An antibody Fv against S-adenosylmethionine decarboxylase proenzyme

The binder covers a patch where a helix lies beside beta strands on S-adenosylmethionine decarboxylase proenzyme from the TACK group. The surface mixes aliphatic side chains and accessible backbone with many lysines and arginines, while the helix also carries acidic residues. All structures and outcomes here are model predictions, and experiments might show something different.

Target sequence: MRREKGIHILLDLEGIEEKILDDSLYLNNLIDKVVKESGLKSFGTLYHKFVPQGFTSVTLLSASHISIHTWPEYGYIAADIFACEEPEKAVKAADILIRELKPKKVKKIIRRRGYIFTGYIVADRDGVSHRED

Starting Fv: VH: EVQLQESGPSLVKPSQTLSLTCSVTGDSIDDHQWSWIRKFPGNKLEYMGYILPDDYTYYHPSLKSRISITRDTSKNQYYLQLNSVTTEDTATYYCARDYYDYWGQGTSVTVSS VL: DIVLTQSPATLSVTPGDSVSLSCRASQSISSSLHWYQQKSHESPRLLIKYATISVSGIPSRFSGSGSGTDFTLSINSVETEDFGMYFCQQSDDYPYTFGGGTKLEIK

Co-folded model of the target and the binder:
Amino acid sequence: MRREKGIHILLDLEGIEEKILDDSLYLNNLIDKVVKESGLKSFGTLYHKFVPQGFTSVTLLSASHISIHTWPEYGYIAADIFACEEPEKAVKAADILIRELKPKKVKKIIRRRGYIFTGYIVADRDGVSHRED
Amino acid sequence: EVQLQESGPSLVKPSQTLSLTCSVTGDSIDDHQWSWIRKFPGNKLEYMGYILPDDYTYYHPSLKSRISITRDTSKNQYYLQLNSVTTEDTATYYCARDYYDYWGQGTSVTVSS
Amino acid sequence: DIVLTQSPATLSVTPGDSVSLSCRASQSISSSLHWYQQKSHESPRLLIKYATISVSGIPSRFSGSGSGTDFTLSINSVETEDFGMYFCQQSDDYPYTFGGGTKLEIK
């Protein structure tokens, strides 16, 4: 049984052209490019286009996700990339997002995830997940 | 304000292990990407590797057999270990945070008999 | 490995001049190129990230341009504190690599 450790990359990107942050076709194609070029494996994307503007998506990955939320009126996108395996691919995915969106300002935080029970131990069996802290 | 400071020996003999410490203040090493970079005589820079908050490490392929990057979150420090050094490892060694927007001052290491 | 070639190796200028430093990649790196300044006896300082994005606290006279294989760092009206070494670095593919540097010196 493998221990679950992960990283969570949080992106706040500013100064992006309003038109592209409201373009659901462009944004869906961008997500596909990010997944393909980073080497992550996608099981699909659910998205929602807001009225009068804005876009939200979550892309399910084999052991994680990518989410994107846009505020075109502020030229702003919030994104997160959670990776339980192959964290170097999550780092690459974040780089590709920044590269393609061409923001004027970038804030990036990388955090450890993948702990931890609230203080009890799940019984360990072959094929059963157990927690560690 | 984030500050990084390298420490360790300035002289190491060939075949020995080089061990360096990066002490971080103003930020937590539980966050971000933490790197080691070195500058050779003649102004050539080499990206050596990094450590992520989940202890995942990336190493330059030419160093992979002899490099180790580790961390101690209780001391807010991360470390470089380079085994079996030669005179070709003589360089100034820097620690740096992701996007390399914060660098340590650098520590000069000479590998010589 | 992706090779970054910086030119010229040395650039001699008078304060007040405007200059351009070149970095050329051996293959497309899109916009995954970063510029650093290193003055004598100092650590490197990030100036520009992702080819064009200014770093907080860096004077506005520094700007970056380019995409693909050809990149430029521009310094508008060089000041005396700008003399030193300039390096480009790519983060498009492993291993990450640096250019050989351009020395900016007083004429």

Numbering runs sequentially along each chain, without an antibody numbering scheme. Binder residues are marked heavy or light, and unmarked residues belong to the target.

At the start, CDR-H2 spans both structural elements. Heavy L52 rests against I7, P87 and V91, heavy P53 lies along I110 to R112, and heavy Y56 meets P87 and E88. In CDR-H1, heavy D31 forms a salt bridge with R111. The light chain follows the helix, where light Y50 hydrogen bonds to D95.

The first trial, heavy D54G + light S31G, ranks about the same as the start and is not kept. Glycine in CDR-H2 gives up packing against K5, G6 and I7, and glycine in CDR-L1 only grazes R99. New interactions elsewhere, including a salt bridge from light D93 to K92, may offset these losses.

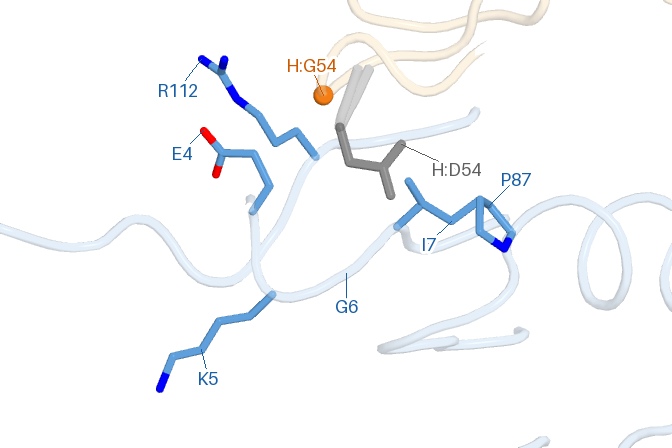
Heavy D54G near K5, G6, I7 and R112, with the old side chain gray, the new one orange and target residues blue. In every panel, a dashed line is a polar contact in that particular model; the description keeps to bonds found in a majority of the models.

With heavy D54F + light Y94T, predicted affinity decreases. The phenylalanine keeps K5 and G6 but trades I7 for R112 and R113, while the threonine in CDR-L3 loses a marginal contact with E88 and V91. Heavy L52 also leaves V91, and heavy D55 loses its salt bridge to K5. The ring's wider reach apparently fails to repay these losses.

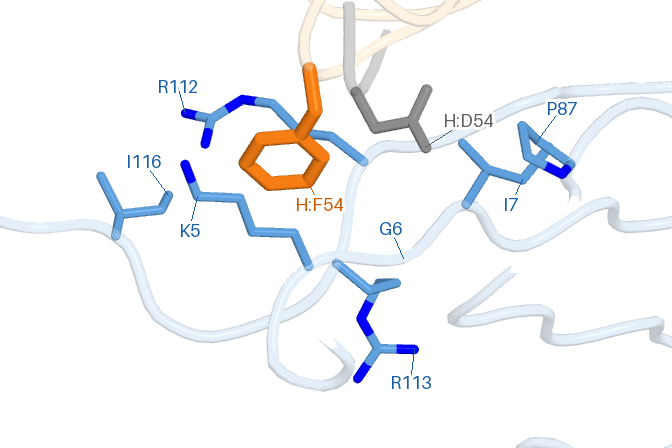
Heavy D54F among K5, G6, I7, R112 and R113.

Light S32A + light S91K ranks worse than the starting design. Before and after replacement, these positions only brush R99 and D95, respectively, and the lysine forms no salt bridge with the nearby aspartate. The cost may be indirect, since light Y50 stops packing against D95 and light D92 loses its backbone hydrogen bond to K92.

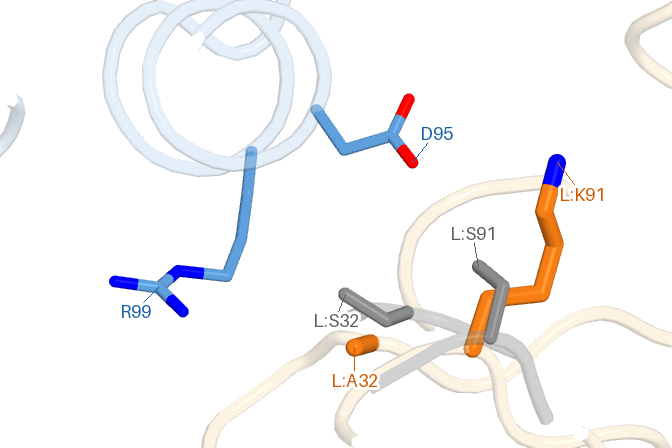
Light S32A + light S91K beside D95 and R99.

Heavy Y99L + light S31G is predicted to stabilize the complex and becomes the best design so far. The CDR-H3 tyrosine lies against V106 and K108, whereas the leucine finds no lasting partner, and the glycine again loosens contact with R99. Elsewhere, heavy D54 gains a salt bridge to R3 and light Y94 settles against E88. The local contacts do not explain the gain, and neither replacement can be credited alone.

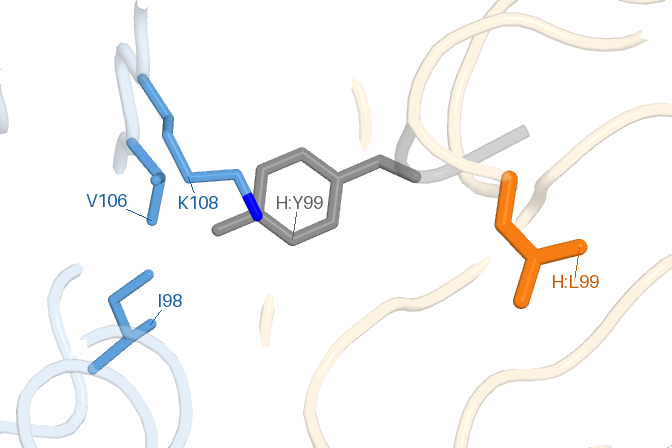
Heavy Y99L near I98, V106 and K108.

On this new background, heavy Y56E + light S32G ranks far worse. The variant has no reliably predicted binding arrangement, so its contacts cannot be described. Heavy Y56 normally covers P87 and E88 and hydrogen bonds to the latter. Glutamate removes the ring and would bring a negative charge toward E88, a plausible penalty, although the added flexibility in CDR-L1 may contribute.

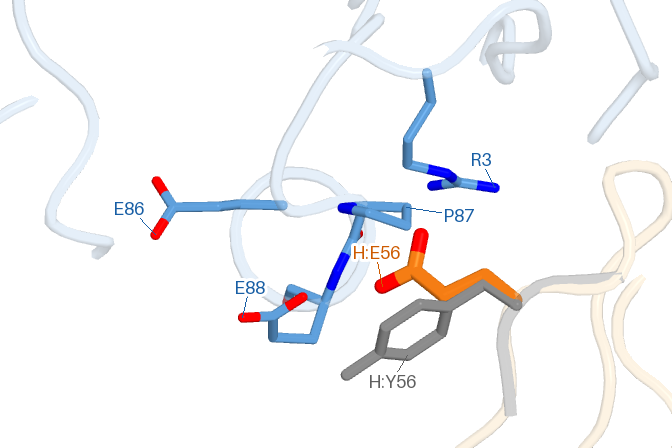
Heavy Y56E laid onto the earlier design's pose, near E86, P87 and E88.

The single replacement heavy D31W is inferior by the score. Tryptophan still lies against R111 and also reaches I109, but it cannot preserve the aspartate's salt bridge. A hydrogen bond from light S91 to D95 disappears too. Beside R111, a complementary charge seems to be worth more than extra nonpolar surface.

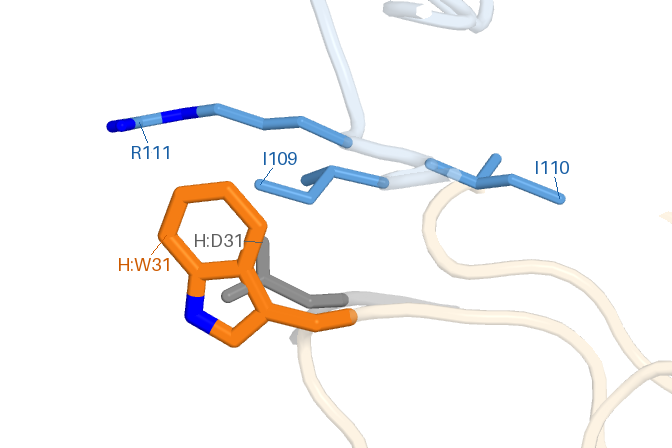
Heavy D31W alongside I109, I110 and R111.

Predicted affinity decreases sharply with heavy Y56D + light G31W, and the Fv cannot be placed on the target with confidence. An acid again replaces the ring that meets P87 and E88, suggesting the same repulsion and loss of packing. The bulky tryptophan, introduced where glycine only skims R99, is another possible cause.

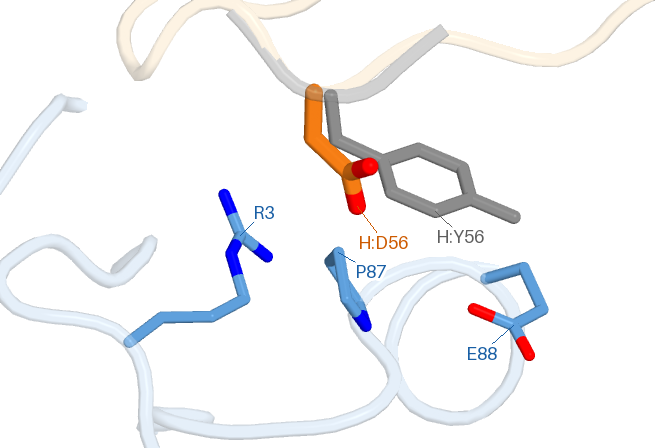
Heavy Y56D superimposed on the earlier design's pose, near R3, P87 and E88.

Heavy P53N + light Y94R is far inferior by the score, and its binding geometry is likewise uncertain. In the best design so far, the proline fits against I110, R111 and R112, while the tyrosine contacts E88 and hydrogen bonds to its backbone. Asparagine would make CDR-H2 more polar and less constrained, and arginine would remove an aromatic surface from CDR-L3. Either change could be responsible.

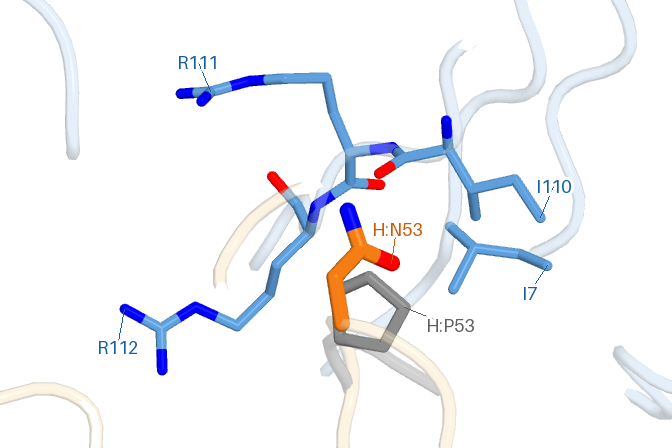
Heavy P53N laid onto the earlier design's pose, beside I7, I110, R111 and R112.

Heavy L52I + light G31S is predicted to destabilize the complex greatly. Isoleucine retains I7 but exchanges the helix residues P87 and V91 for I110, and heavy D54 loses its contacts with R3 and G6. The serine restores the original packing against R99. Suspicion therefore falls on isoleucine, whose branch near the backbone may fit poorly between helix and strand, though the trial does not separate the replacements.

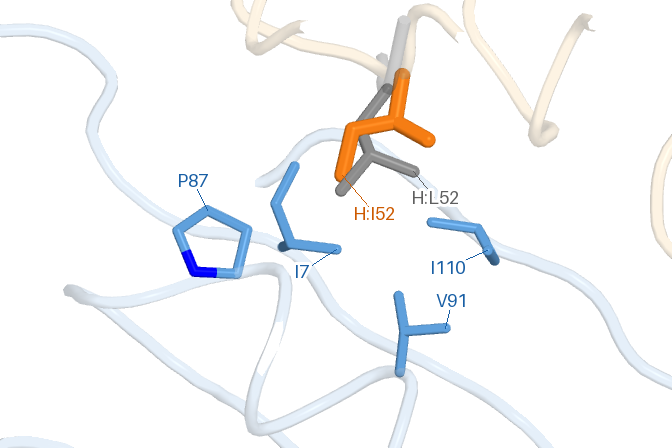
Heavy L52I among I7, P87, V91 and I110.

With light I53Q alone, predicted affinity increases, and the replacement is carried forward. This CDR-L2 isoleucine rests on P103, just beyond the helix. Glutamine instead lies against K102 and hydrogen bonds to the backbone of I98 and R99. Carbonyls at the end of a helix often lack partners, which probably explains why an amide suits the site. Across the interface, the backbone hydrogen bond with I110 passes from heavy H32 to heavy D31.

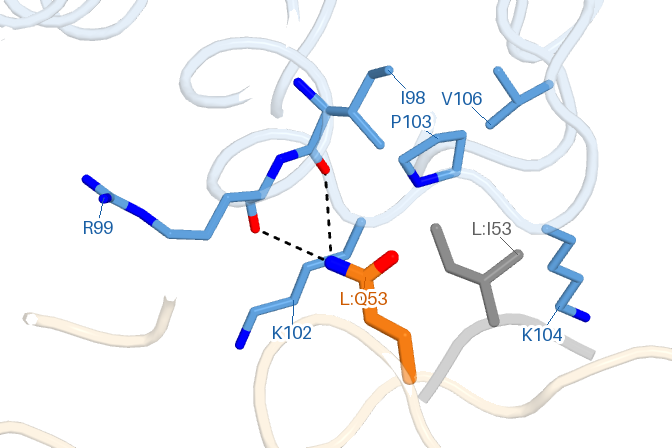
Light I53Q near I98, R99, K102 and P103.

Heavy D54W + heavy D55Y ranks far worse than the updated design. Tryptophan leaves I7, spreads across K5, G6, R112 to G114 and I116, and hydrogen bonds to target backbone. Tyrosine exchanges a salt bridge with K5 for packing and a hydrogen bond with R2. Meanwhile, CDR-H1 loses its hydrogen bonds to I110 and K108. Removing acids from a basic region and disturbing the strand pairing may outweigh the broader contact.

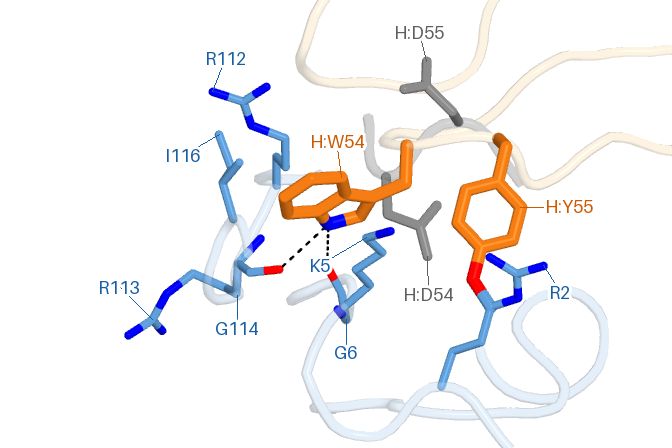
Heavy D54W + heavy D55Y with R2, K5, G6, R112, R113, G114 and I116.

Heavy Y50P is predicted to destabilize the complex. The tyrosine makes only glancing contact with E88 and V91, and proline makes none that persists. However, heavy L52 loses V91, light Y94 loses E88, and heavy H32 takes back the bond to I110. The tyrosine probably supports neighboring residues, or proline may distort the base of CDR-H2.

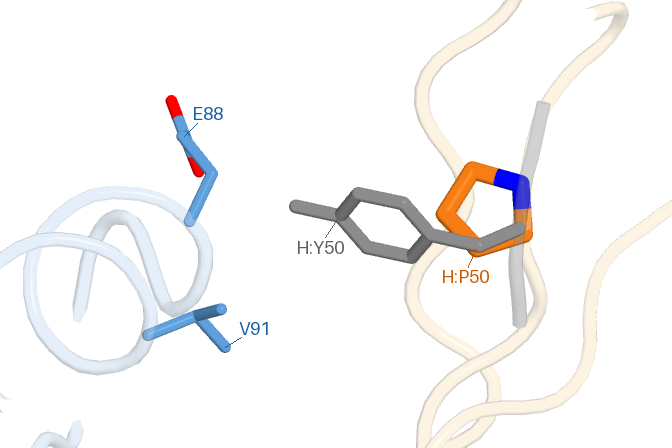
Heavy Y50P near E88 and V91.

For heavy D31Y + heavy Q33K, the decrease in predicted affinity is large. Tyrosine keeps the backbone bond to I110 and lies against I109 and R111, but sacrifices the salt bridge, as tryptophan does. Lysine, like the glutamine it replaces, scarcely reaches V91 and I110. An unpaired charge near these nonpolar residues may add to the penalty.

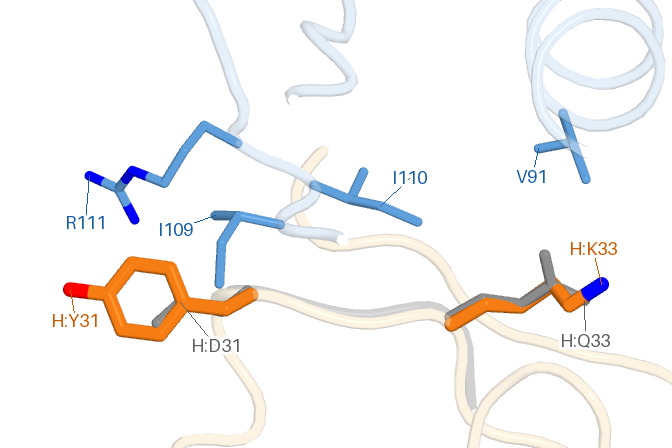
Heavy D31Y + heavy Q33K beside V91, I109, I110 and R111.

Heavy P53I + light Y94V is far inferior by the score. Isoleucine retains the proline's contacts with I110 and R112 and adds R111, while valine loses hold of E88. Heavy D31 gives up its backbone bond to I110, and heavy D54 comes away from G6 and I7. A change in loop shape may thus compound the loss of the light chain's aromatic contact.

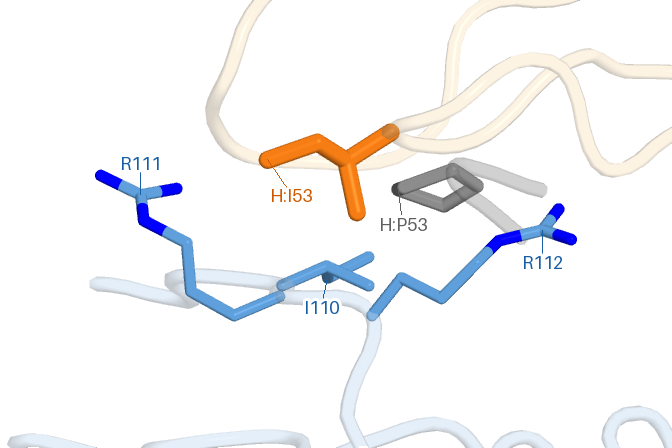
Heavy P53I alongside I110, R111 and R112.

The pair heavy H32F + heavy P53L ranks worse. Where histidine hydrogen bonds to the K108 backbone, phenylalanine bonds through its own backbone and covers V106 to K108. Leucine adds contact with R111. Yet heavy D31 loses both its bond to I110 and its salt bridge to R111, which a new salt bridge from heavy D27 to K107 apparently cannot make good.

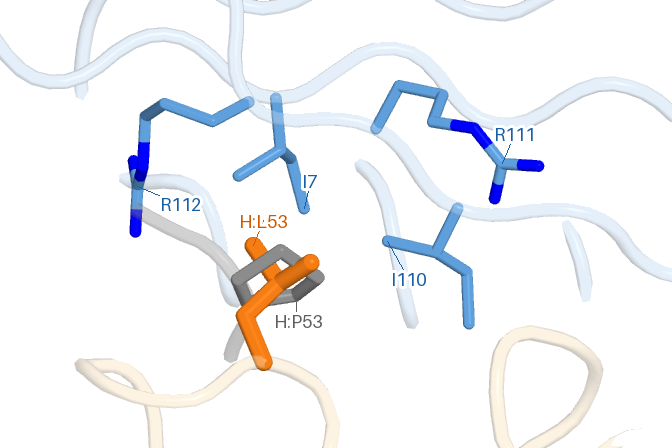
Heavy P53L near I7, I110, R111 and R112.

Heavy D31E + heavy Q33L is superior by the score, and both replacements are kept. Glutamate preserves the I109 contact, the I110 backbone bond and the R111 salt bridge, and its longer chain also lies against R111. Leucine turns a faint contact with V91 into nonpolar packing. In addition, heavy Y58 meets E88, and light Y94 hydrogen bonds to that residue's backbone. Both replacements look chemically well matched, but their shares of the gain are unknown.

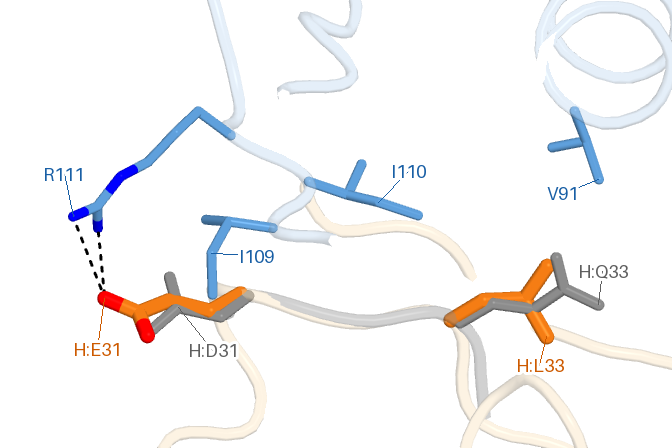
Heavy D31E + heavy Q33L beside V91, I109, I110 and R111.

The best design overall carries heavy D31E + heavy Q33L + heavy Y99L + light S31G + light I53Q. It ranks far better than the start, and its interface is predicted with confidence.

Final Fv: VH: EVQLQESGPSLVKPSQTLSLTCSVTGDSIDEHLWSWIRKFPGNKLEYMGYILPDDYTYYHPSLKSRISITRDTSKNQYYLQLNSVTTEDTATYYCARDLYDYWGQGTSVTVSS VL: DIVLTQSPATLSVTPGDSVSLSCRASQSISGSLHWYQQKSHESPRLLIKYATQSVSGIPSRFSGSGSGTDFTLSINSVETEDFGMYFCQQSDDYPYTFGGGTKLEIK

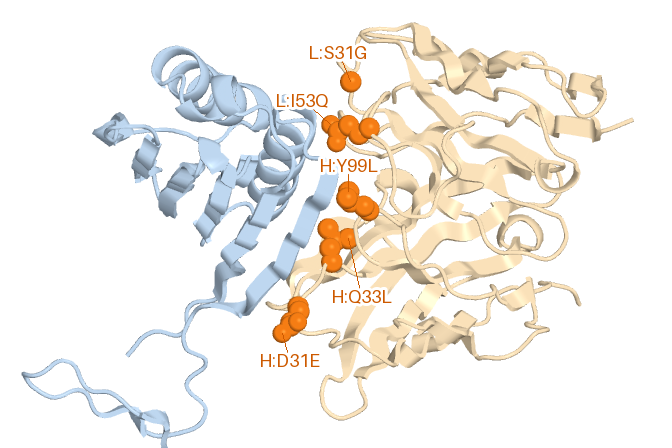
The whole final complex, with the target pale blue, the binder pale orange and side chains that differ from the start as orange spheres.

Along the target's strands, the predictions favor an acid at heavy 31 that pairs with R111 while its backbone bonds to I110. They favor leucines at heavy 33 and heavy 52 against V91, with the latter also reaching I7, and proline at heavy 53 against I110 and R112. Along the helix, the preferred design surrounds E88 with heavy Y56, heavy Y58 and light Y94, keeps light Y50 on D95, and offers the backbone of I98 and R99 a hydrogen bond donor at light 53. Many of these preferences rest on paired replacements, and the glutamine at light 53 is the only gain seen in isolation.

The predictions disfavor acids at heavy 56, aromatic rings in place of the acids at heavy 31, 54 and 55, and proline at heavy 50. Several bulkier variants touch more of the target and still rank worse. On this surface, the favored designs add contact while preserving charge pairing, backbone hydrogen bonds and the fit of CDR-H2.